Shaping a minibinder against a Paenibacillus MPN domain

Our target is an MPN domain-containing protein from Paenibacillus, and the sequence here may be just one domain of it. The site is the exposed face of a helix, together with neighbouring loops.

The target sequence: MIRISKQAYREMIAYCIQQQPHEACGFLSGYRGDSSVSDRIDRFIPVSNRSPRPENHFDMDPREVVSVLYQLETSGAILLGIAHSHPQAPPVPSGEDLLTAWHRTATHWIVSLQGSVPLAKVYRYAALDDGTVAWSGIPMIVED

We start from this 63-residue minibinder: MKTVQELLAEFYQELVAAPDNGSPPDVDPEKRYEEIAELASDPGDRRIFLRIARALHELIPPR

Co-folded model of the target and the binder:
Amino acid sequence: MIRISKQAYREMIAYCIQQQPHEACGFLSGYRGDSSVSDRIDRFIPVSNRSPRPENHFDMDPREVVSVLYQLETSGAILLGIAHSHPQAPPVPSGEDLLTAWHRTATHWIVSLQGSVPLAKVYRYAALDDGTVAWSGIPMIVED
Amino acid sequence: MKTVQELLAEFYQELVAAPDNGSPPDVDPEKRYEEIAELASDPGDRRIFLRIARALHELIPPR
Repeated sequence: MIRISKQAYREMIAYCIQQQPHEACGFLSGYRGDSSVSDRIDRFIPVSNRSPRPENHFDMDPREVVSVLYQLETSGAILLGIAHSHPQAPPVPSGEDLLTAWHRTATHWIVSLQGSVPLAKVYRYAALDDGTVAWSGIPMIVED
Repeated sequence: MKTVQELLAEFYQELVAAPDNGSPPDVDPEKRYEEIAELASDPGDRRIFLRIARALHELIPPR
């Protein structure tokens, strides 16, 4: 289970909508939980998509990636998620998503805009011994 | 003259853009990130850049 503030959630969704028909991407940051509470995301930080095929691919701008990581280290926040959108596809990882844009410990957020309302799903990825990547869904809670 | 942040971003971009053809890279990426981070003159900045280097390594897909 992972928690996200209403503000960060709404900012993520709004950015995904604004970037259409291109895939949006960015980072979700916050603070680690403890034995009693789960991790909590309180910021969405957009990153420019530099893919040459941005309608169905994303490639985060390397300078912005480093800048965001620097910002997190200096503020004491941690990287908790990597988000991107599927303007014309369901909120399910594509084969390319599993091979190119992942982080071993971060959650992966996919916002689908295919339907009439945005739909976000959260996953963790795990690399298997045979070179494939497994994913599993994670319950999300949006809170104040 | 390029900053440490610019050097880290350039190396990360090179790794992300490199074809995965099964050949080992010319340079151990983790060591190269660390070499770049050590170019920071301030010791506090070096610690930050070393942490960033580890985070960048995590963003590169396995194998």

The binder's first and third helices lie against the target helix running from Pro62 to Thr74, while its tail reaches toward the target's Trp102. Every structure and every effect on binding described here is predicted by computer, not measured. Each trial makes replacements in the best design so far and is compared with it.

1. We change alanine 9 to glutamate and glutamate 58 to aspartate. By the model, binding is about as likely as before, so the starting design stays. The binder's Glu9 keeps contact with the target's Pro62 and Arg63 but lets go of Val66, and the shorter Asp58 loses a salt bridge to the target's Arg104. The binder shifts and finds other contacts, which may compensate.

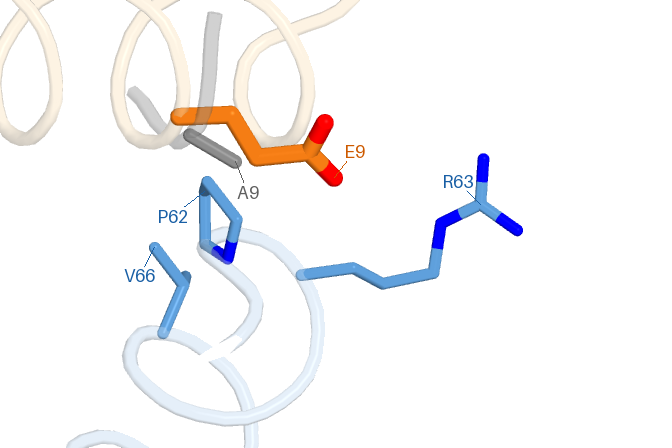
Alanine 9 to glutamate near the target's Pro62, Arg63 and Val66, with the old side chain gray, the new one orange and target residues blue. Dashes in these pictures mark polar contacts in a single prediction; the description keeps to bonds found in a majority of the models.

2. Now glutamine 5 to asparagine and tyrosine 12 to histidine. This variant is far less likely to bind, by the model, and is dropped. It has no reliable placement. The original side chains covered the target's Val66 and Tyr70, and Pro62 and Val65, respectively; smaller polar ones plausibly cover this greasy surface poorly.

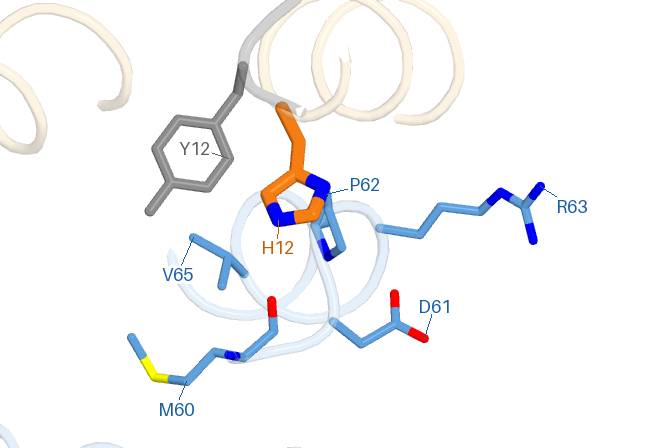
Tyrosine 12 to histidine, laid onto the earlier pose, near the target's Pro62 and Val65.

3. Next, valine 16 to isoleucine and aspartate 45 to glutamate. The model rates this design more likely to bind, and it becomes the best design so far. The binder's Asp45 only grazed the target's Tyr70; Glu45, one carbon longer, lies against it and makes a hydrogen bond. Ile16 touches the target only lightly. Glutamate's reach is the likelier explanation, though the replacements are not tested separately.

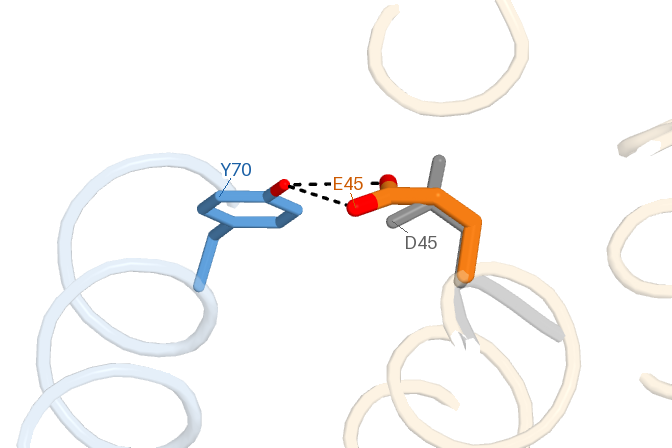
Aspartate 45 to glutamate beside the target's Tyr70.

4. We try glutamine 5 to leucine and alanine 9 to glycine. Binding becomes much less likely in the model, so neither is kept. The binder's Leu5 still meets the target's Val66 and Tyr70, but Gly9 gives up alanine's snug contact with Pro62 and Arg63. The binder's Leu8 also leaves Val66, and its Glu45 loses the hydrogen bond. Glycine may both leave a gap and loosen the helix.

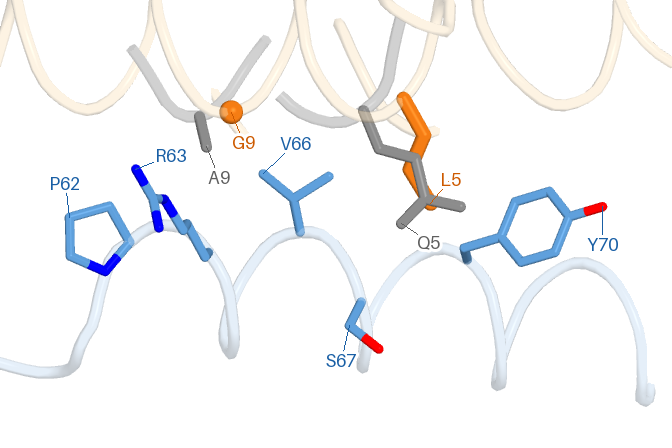
Glutamine 5 to leucine and alanine 9 to glycine near the target's Pro62, Arg63, Val66 and Tyr70.

5. This trial combines glutamine 5 to glutamate, alanine 9 to glutamate and glutamate 58 to glutamine. The model finds it less likely to bind, and we set it aside. The binder's Glu5 loses the target's Val66, and Glu9 loses Pro62, while Gln58 stays on His103. The binder's Glu45 also comes off Tyr70. Added charge beside a nonpolar patch may be the cost.

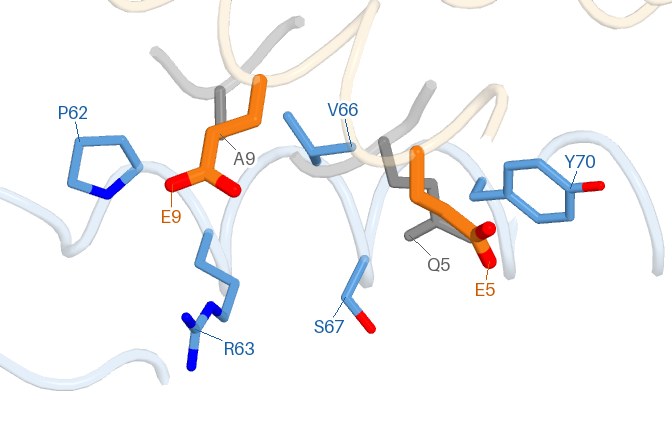
Glutamine 5 and alanine 9, each to glutamate, near the target's Pro62, Arg63, Val66 and Tyr70.

6. We make tyrosine 12 to leucine, proline 19 to tyrosine and phenylalanine 49 to tyrosine. By the model, the result is more likely to bind, and all three go forward in the best design so far. The binder's Leu12 holds the target's Pro62 and Val65 and adds Trp102, where the binder's Ile16, Leu59 and Ile60 now gather too. Tyr49 stays against the target's Tyr70, and Tyr19 makes no lasting contact. The hydrophobic cluster around the tryptophan plausibly outweighs some contacts lost along the target helix, but no single replacement can claim the credit.

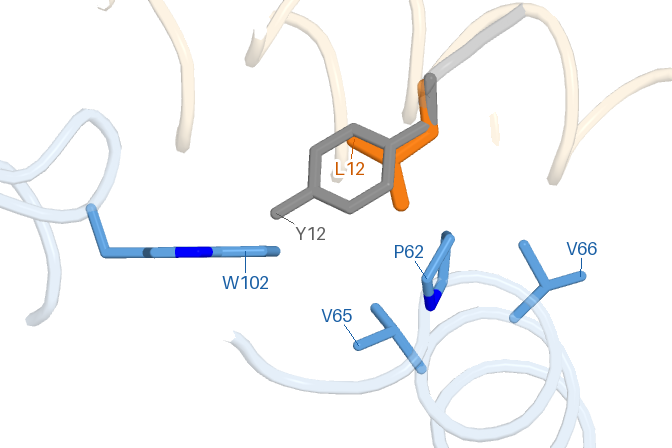
Tyrosine 12 to leucine among the target's Pro62, Val65, Val66 and Trp102.

7. Here we have glutamine 13 to glutamate and histidine 57 to tyrosine. The predicted likelihood of binding hardly moves, and we keep neither. Binder position 13 trades a hydrogen bond with the target's Arg50 for a salt bridge, while position 57 remains clear of the target. An exposed salt bridge competes with water, which may explain why it adds nothing evident.

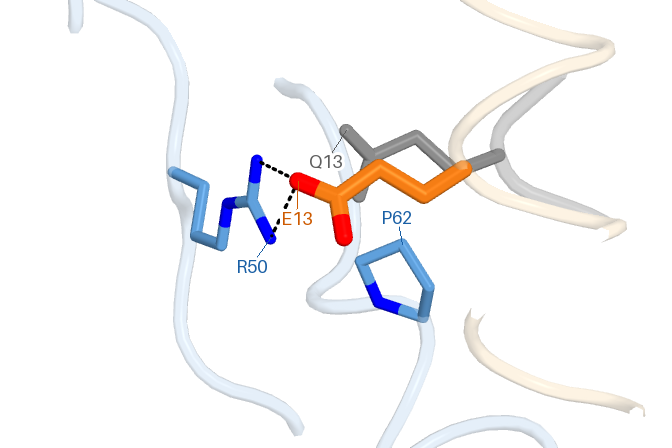
Glutamine 13 to glutamate beside the target's Arg50 and Pro62.

8. Now alanine 9 to lysine, isoleucine 48 to valine and arginine 51 to glutamate. The model makes this one far less likely to bind, so it is discarded. No dependable pose emerges, but the old contacts suggest reasons. Lys9 would bring positive charge to the target's Arg63, Val48 offers less surface to its Tyr70, and Glu51 would face its Glu73 with like charge where there was a salt bridge.

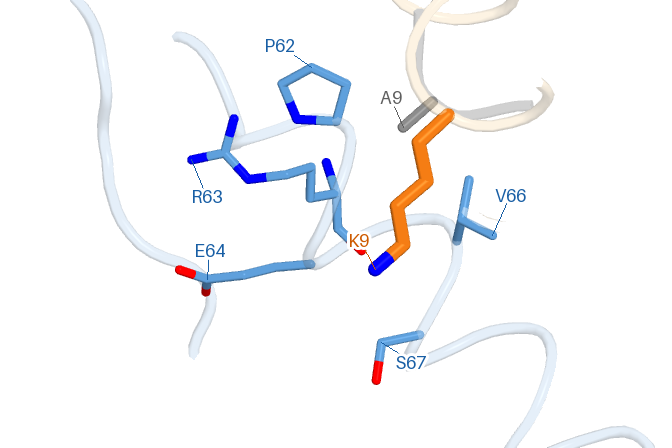
Alanine 9 to lysine, laid onto the earlier pose, near the target's Pro62, Arg63 and Val66.

9. We change alanine 9 to proline and tyrosine 49 to lysine. The modelled chance of binding falls sharply, and both are left behind. The model cannot place this binder with confidence. Proline lacks the backbone hydrogen that a helix needs, and lysine removes an aromatic neighbour of the target's Tyr70; either could be responsible.

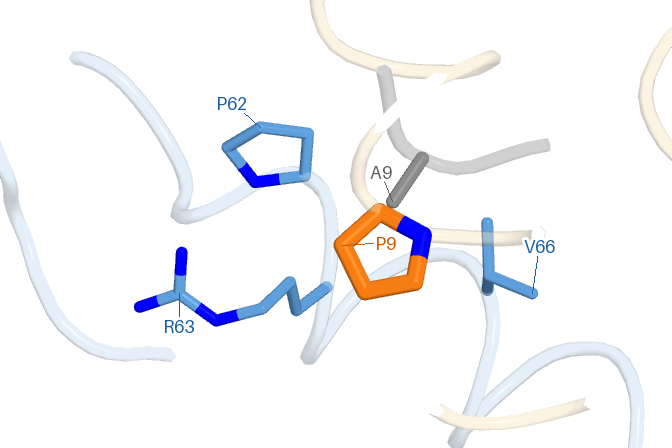
Alanine 9 to proline, laid onto the earlier pose, near the target's Pro62, Arg63 and Val66.

10. Next come glutamate 58 to aspartate and leucine 59 to lysine. This pair is much less likely to bind, by the model, and is not kept. In a shifted pose, the binder's Asp58 gains a salt bridge with the target's Arg104 and hydrogen bonds to the nearby backbone. But Lys59 loses the target's Leu79, and the binder's Ile16 and Ile60 leave Trp102. Since Asp58 was tolerated in trial 1, suspicion falls on putting a charge into the hydrophobic cluster.

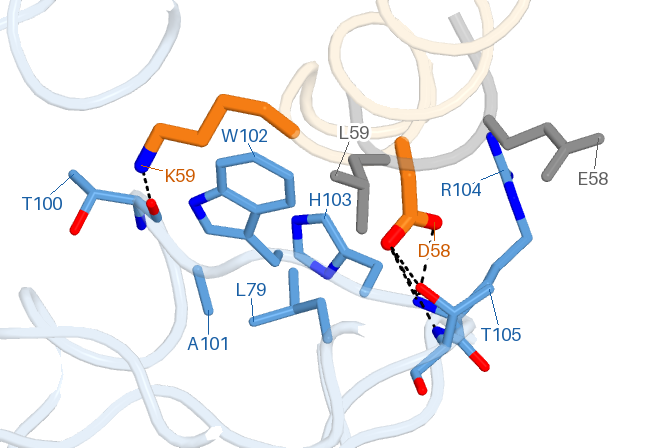
Leucine 59 to lysine and glutamate 58 to aspartate near the target's Leu79, Trp102, His103 and Arg104.

11. We try glutamine 13 to arginine and isoleucine 16 to valine. The model sees about the same likelihood of binding, so the best design so far stands. The binder's Arg13 rests against the target's Arg50 and Pro62 without the old hydrogen bond, and the shorter Val16 no longer reaches Trp102. Neither lost contact seems essential.

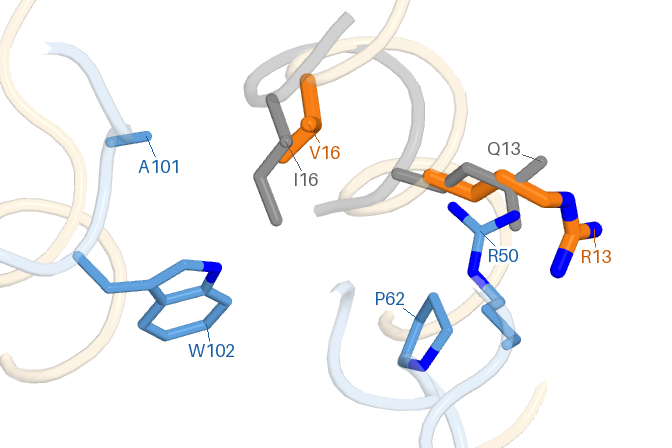
Glutamine 13 to arginine and isoleucine 16 to valine near the target's Arg50, Pro62 and Trp102.

12. This trial makes glutamate 45 to isoleucine, tyrosine 49 to valine and isoleucine 60 to tyrosine. Binding is far less likely, by the model, and we keep none. The binder's Ile45 cannot hydrogen-bond to the target's Tyr70 and only brushes it, while Val49 falls out of reach. Tyr60 sits on the target's Ala101 instead of Trp102. Both aromatic residues of the target lose partners, which probably explains the drop.

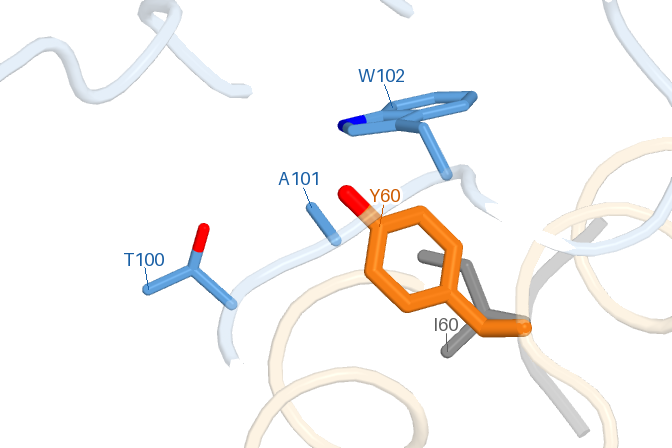
Isoleucine 60 to tyrosine near the target's Thr100, Ala101 and Trp102.

13. Now isoleucine 52 to valine, glutamate 58 to serine and arginine 63 to lysine. By the model, this is about as likely to bind, and it is not carried forward. The binder's Val52 preserves contact with the target's Leu69 and Tyr70. Ser58 makes a hydrogen bond involving backbone with the target's Arg104, and Lys63 loses only a glancing touch on its Leu99. These positions appear to have some latitude.

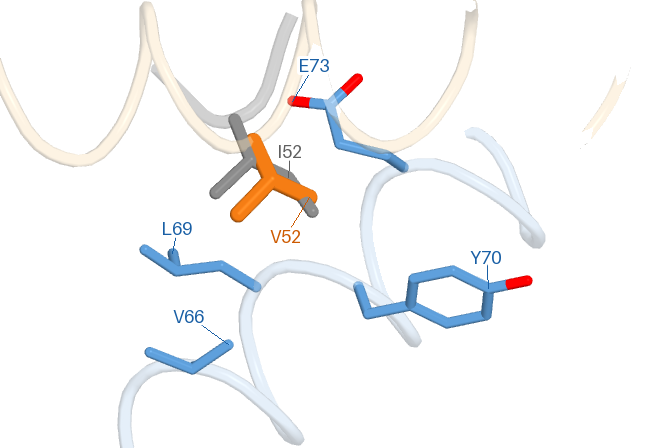
Isoleucine 52 to valine near the target's Leu69 and Tyr70.

14. We make alanine 9 to proline and leucine 12 to tyrosine. The model judges binding far less likely, so we drop both. The binder's Pro9 still contacts the target's Pro62 and Arg63, and adds Val66, but Tyr12 loses Val65 and merely skims Pro62 and Trp102. Earlier designs accommodated that tyrosine, so a proline-distorted helix may be much of the trouble.

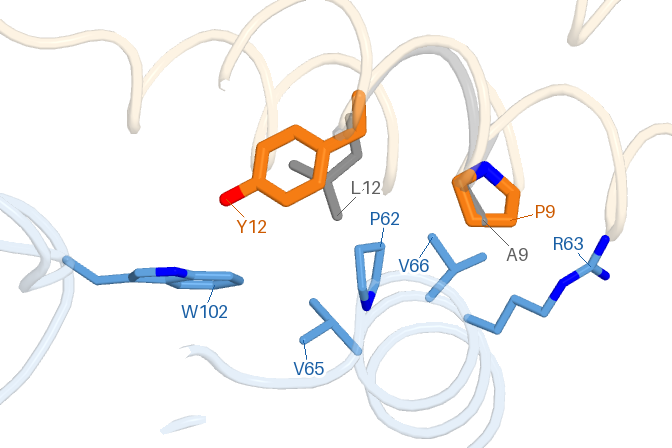
Alanine 9 to proline and leucine 12 to tyrosine near the target's Pro62, Val65, Val66 and Trp102.

15. Here it is tyrosine 19 to leucine and leucine 59 to phenylalanine. The variant is less likely to bind, the model says, and is set aside. Binder position 19 stays away from the target. Phe59 keeps the target's Leu79 and Trp102 and adds Phe27, Leu69 and His103, although the binder's Ile60 leaves Trp102. These largely richer contacts do not explain the decline.

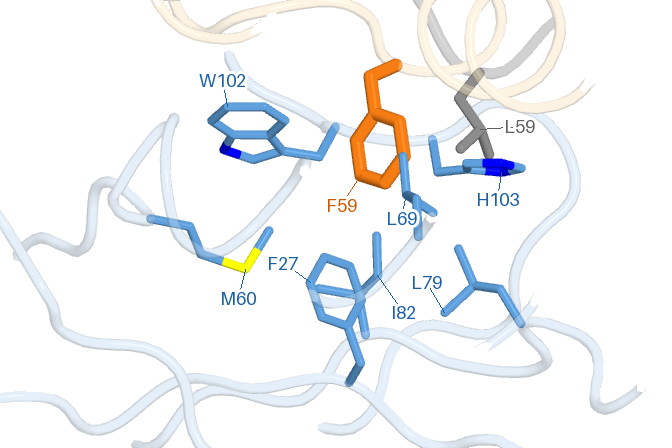
Leucine 59 to phenylalanine among the target's Phe27, Leu69, Leu79, Trp102 and His103.

16. We combine glutamine 5 to arginine, alanine 9 to glutamate and isoleucine 52 to valine. In the model, binding becomes much less likely, and nothing is kept. The pose is too uncertain to read. Val52 was tolerated in trial 13 and Glu9 in trial 1, on an earlier design, so arginine beside the target's Val66, or the combination, is suspect.

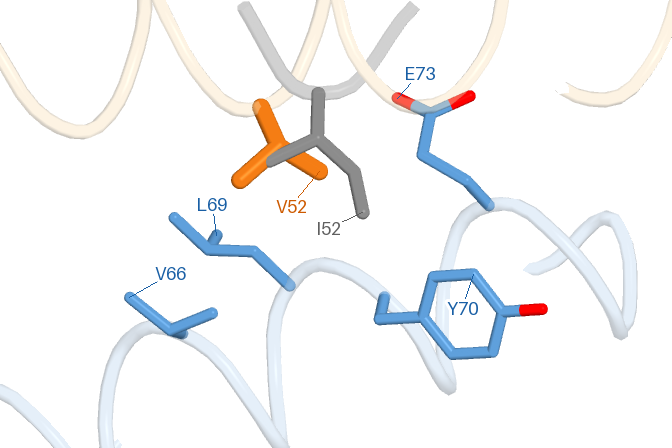
Isoleucine 52 to valine near the target's Val66, Leu69, Tyr70 and Glu73.

17. Next, leucine 8 to isoleucine and isoleucine 48 to alanine. This design is far less likely to bind, by the model, and is discarded. The binder's Ile8 still meets the target's Val66, and Ala48 its Tyr70, but the binder's Glu45 loses its hydrogen bond to that tyrosine. A poorer fit is possible, though such modest contact changes hardly explain so large a fall.

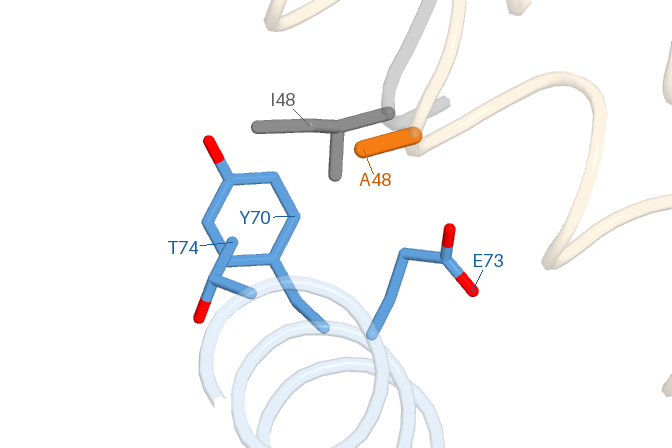
Isoleucine 48 to alanine near the target's Tyr70, Glu73 and Thr74.

18. We try alanine 9 to methionine, isoleucine 48 to leucine and glutamate 58 to lysine. The predicted chance of binding drops steeply, so all three are abandoned. No trustworthy pose is found. Methionine may crowd the target's Pro62 and Arg63, leucine may fit its Tyr70 differently, and lysine could repel its Arg104.

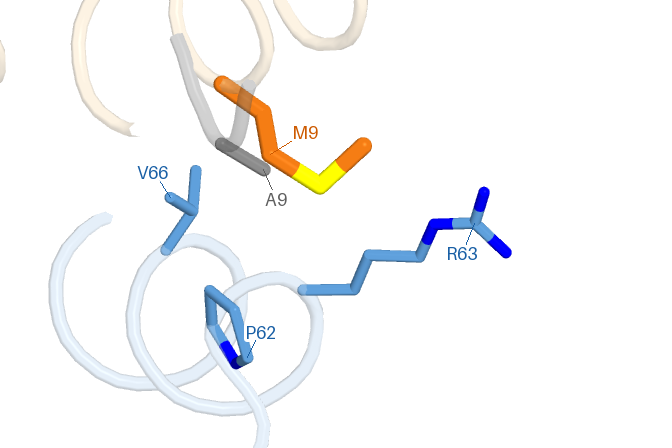
Alanine 9 to methionine near the target's Pro62, Arg63 and Val66.

19. Now leucine 12 to phenylalanine and arginine 51 to glutamate. The model finds binding far less likely, and the best design so far stays. The binder moves: its Phe12 lands on the target's Leu69, Tyr70 and Glu73, and its Glu51 pairs with Arg104 in place of Glu73. The binder's Ile16 and Ile60 lose Trp102. The reversed charge may drive this move to a less favourable pose.

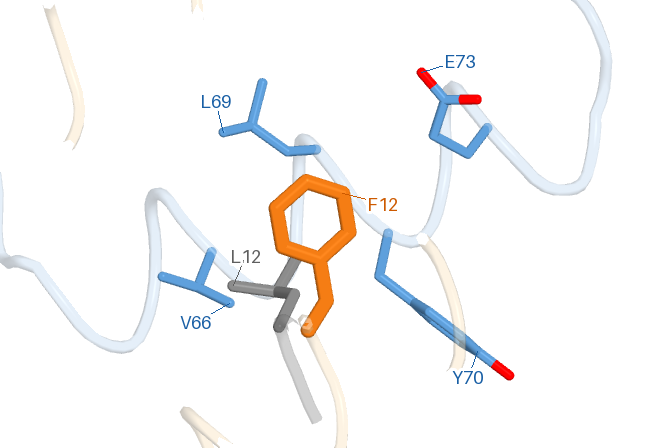
Leucine 12 to phenylalanine, with the old binder laid onto the new pose, near the target's Leu69, Tyr70 and Glu73.

The overall best is the design from trial 6, carrying Leu12, Ile16, Tyr19, Glu45 and Tyr49. By the model, it is far more likely to bind than the start, and its interface is predicted with confidence.

Its sequence: MKTVQELLAEFLQELIAAYDNGSPPDVDPEKRYEEIAELASDPGERRIYLRIARALHELIPPR

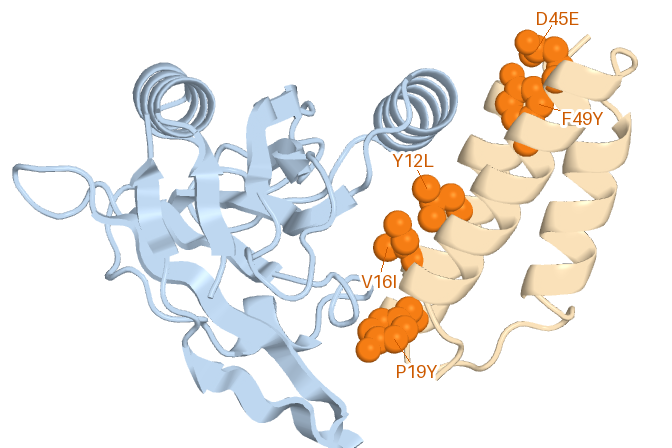
The whole final complex, with the target pale blue, the binder pale orange and side chains that differ from the start as orange spheres.

So what does this target want? Because replacements came in groups, the lessons for single positions are inferences. The predictions favor covering two aromatic residues of the target. Around Tyr70, the binder does best with glutamate at 45 for a hydrogen bond, isoleucine at 48, an aromatic ring at 49, and isoleucine or valine at 52. Around Trp102, it does best with aliphatic side chains: Leu12, Leu59 and Ile60, with Ile16 as optional support.

Along the target helix, the predictions favor the binder's Gln5 and Leu8 on Val66, a small, helix-friendly Ala9 against Pro62 and Arg63, Leu56 on Leu69, and a positive Arg51 opposite Glu73. Binder positions 13, 57, 58 and 63 allow some variation.

They argue against proline or glycine at binder position 9, lysine at 59, a negative charge at 51, and stripping partners from the target's Tyr70. Extra salt bridges or bulkier rings do not, in these predictions, reliably make a better binder.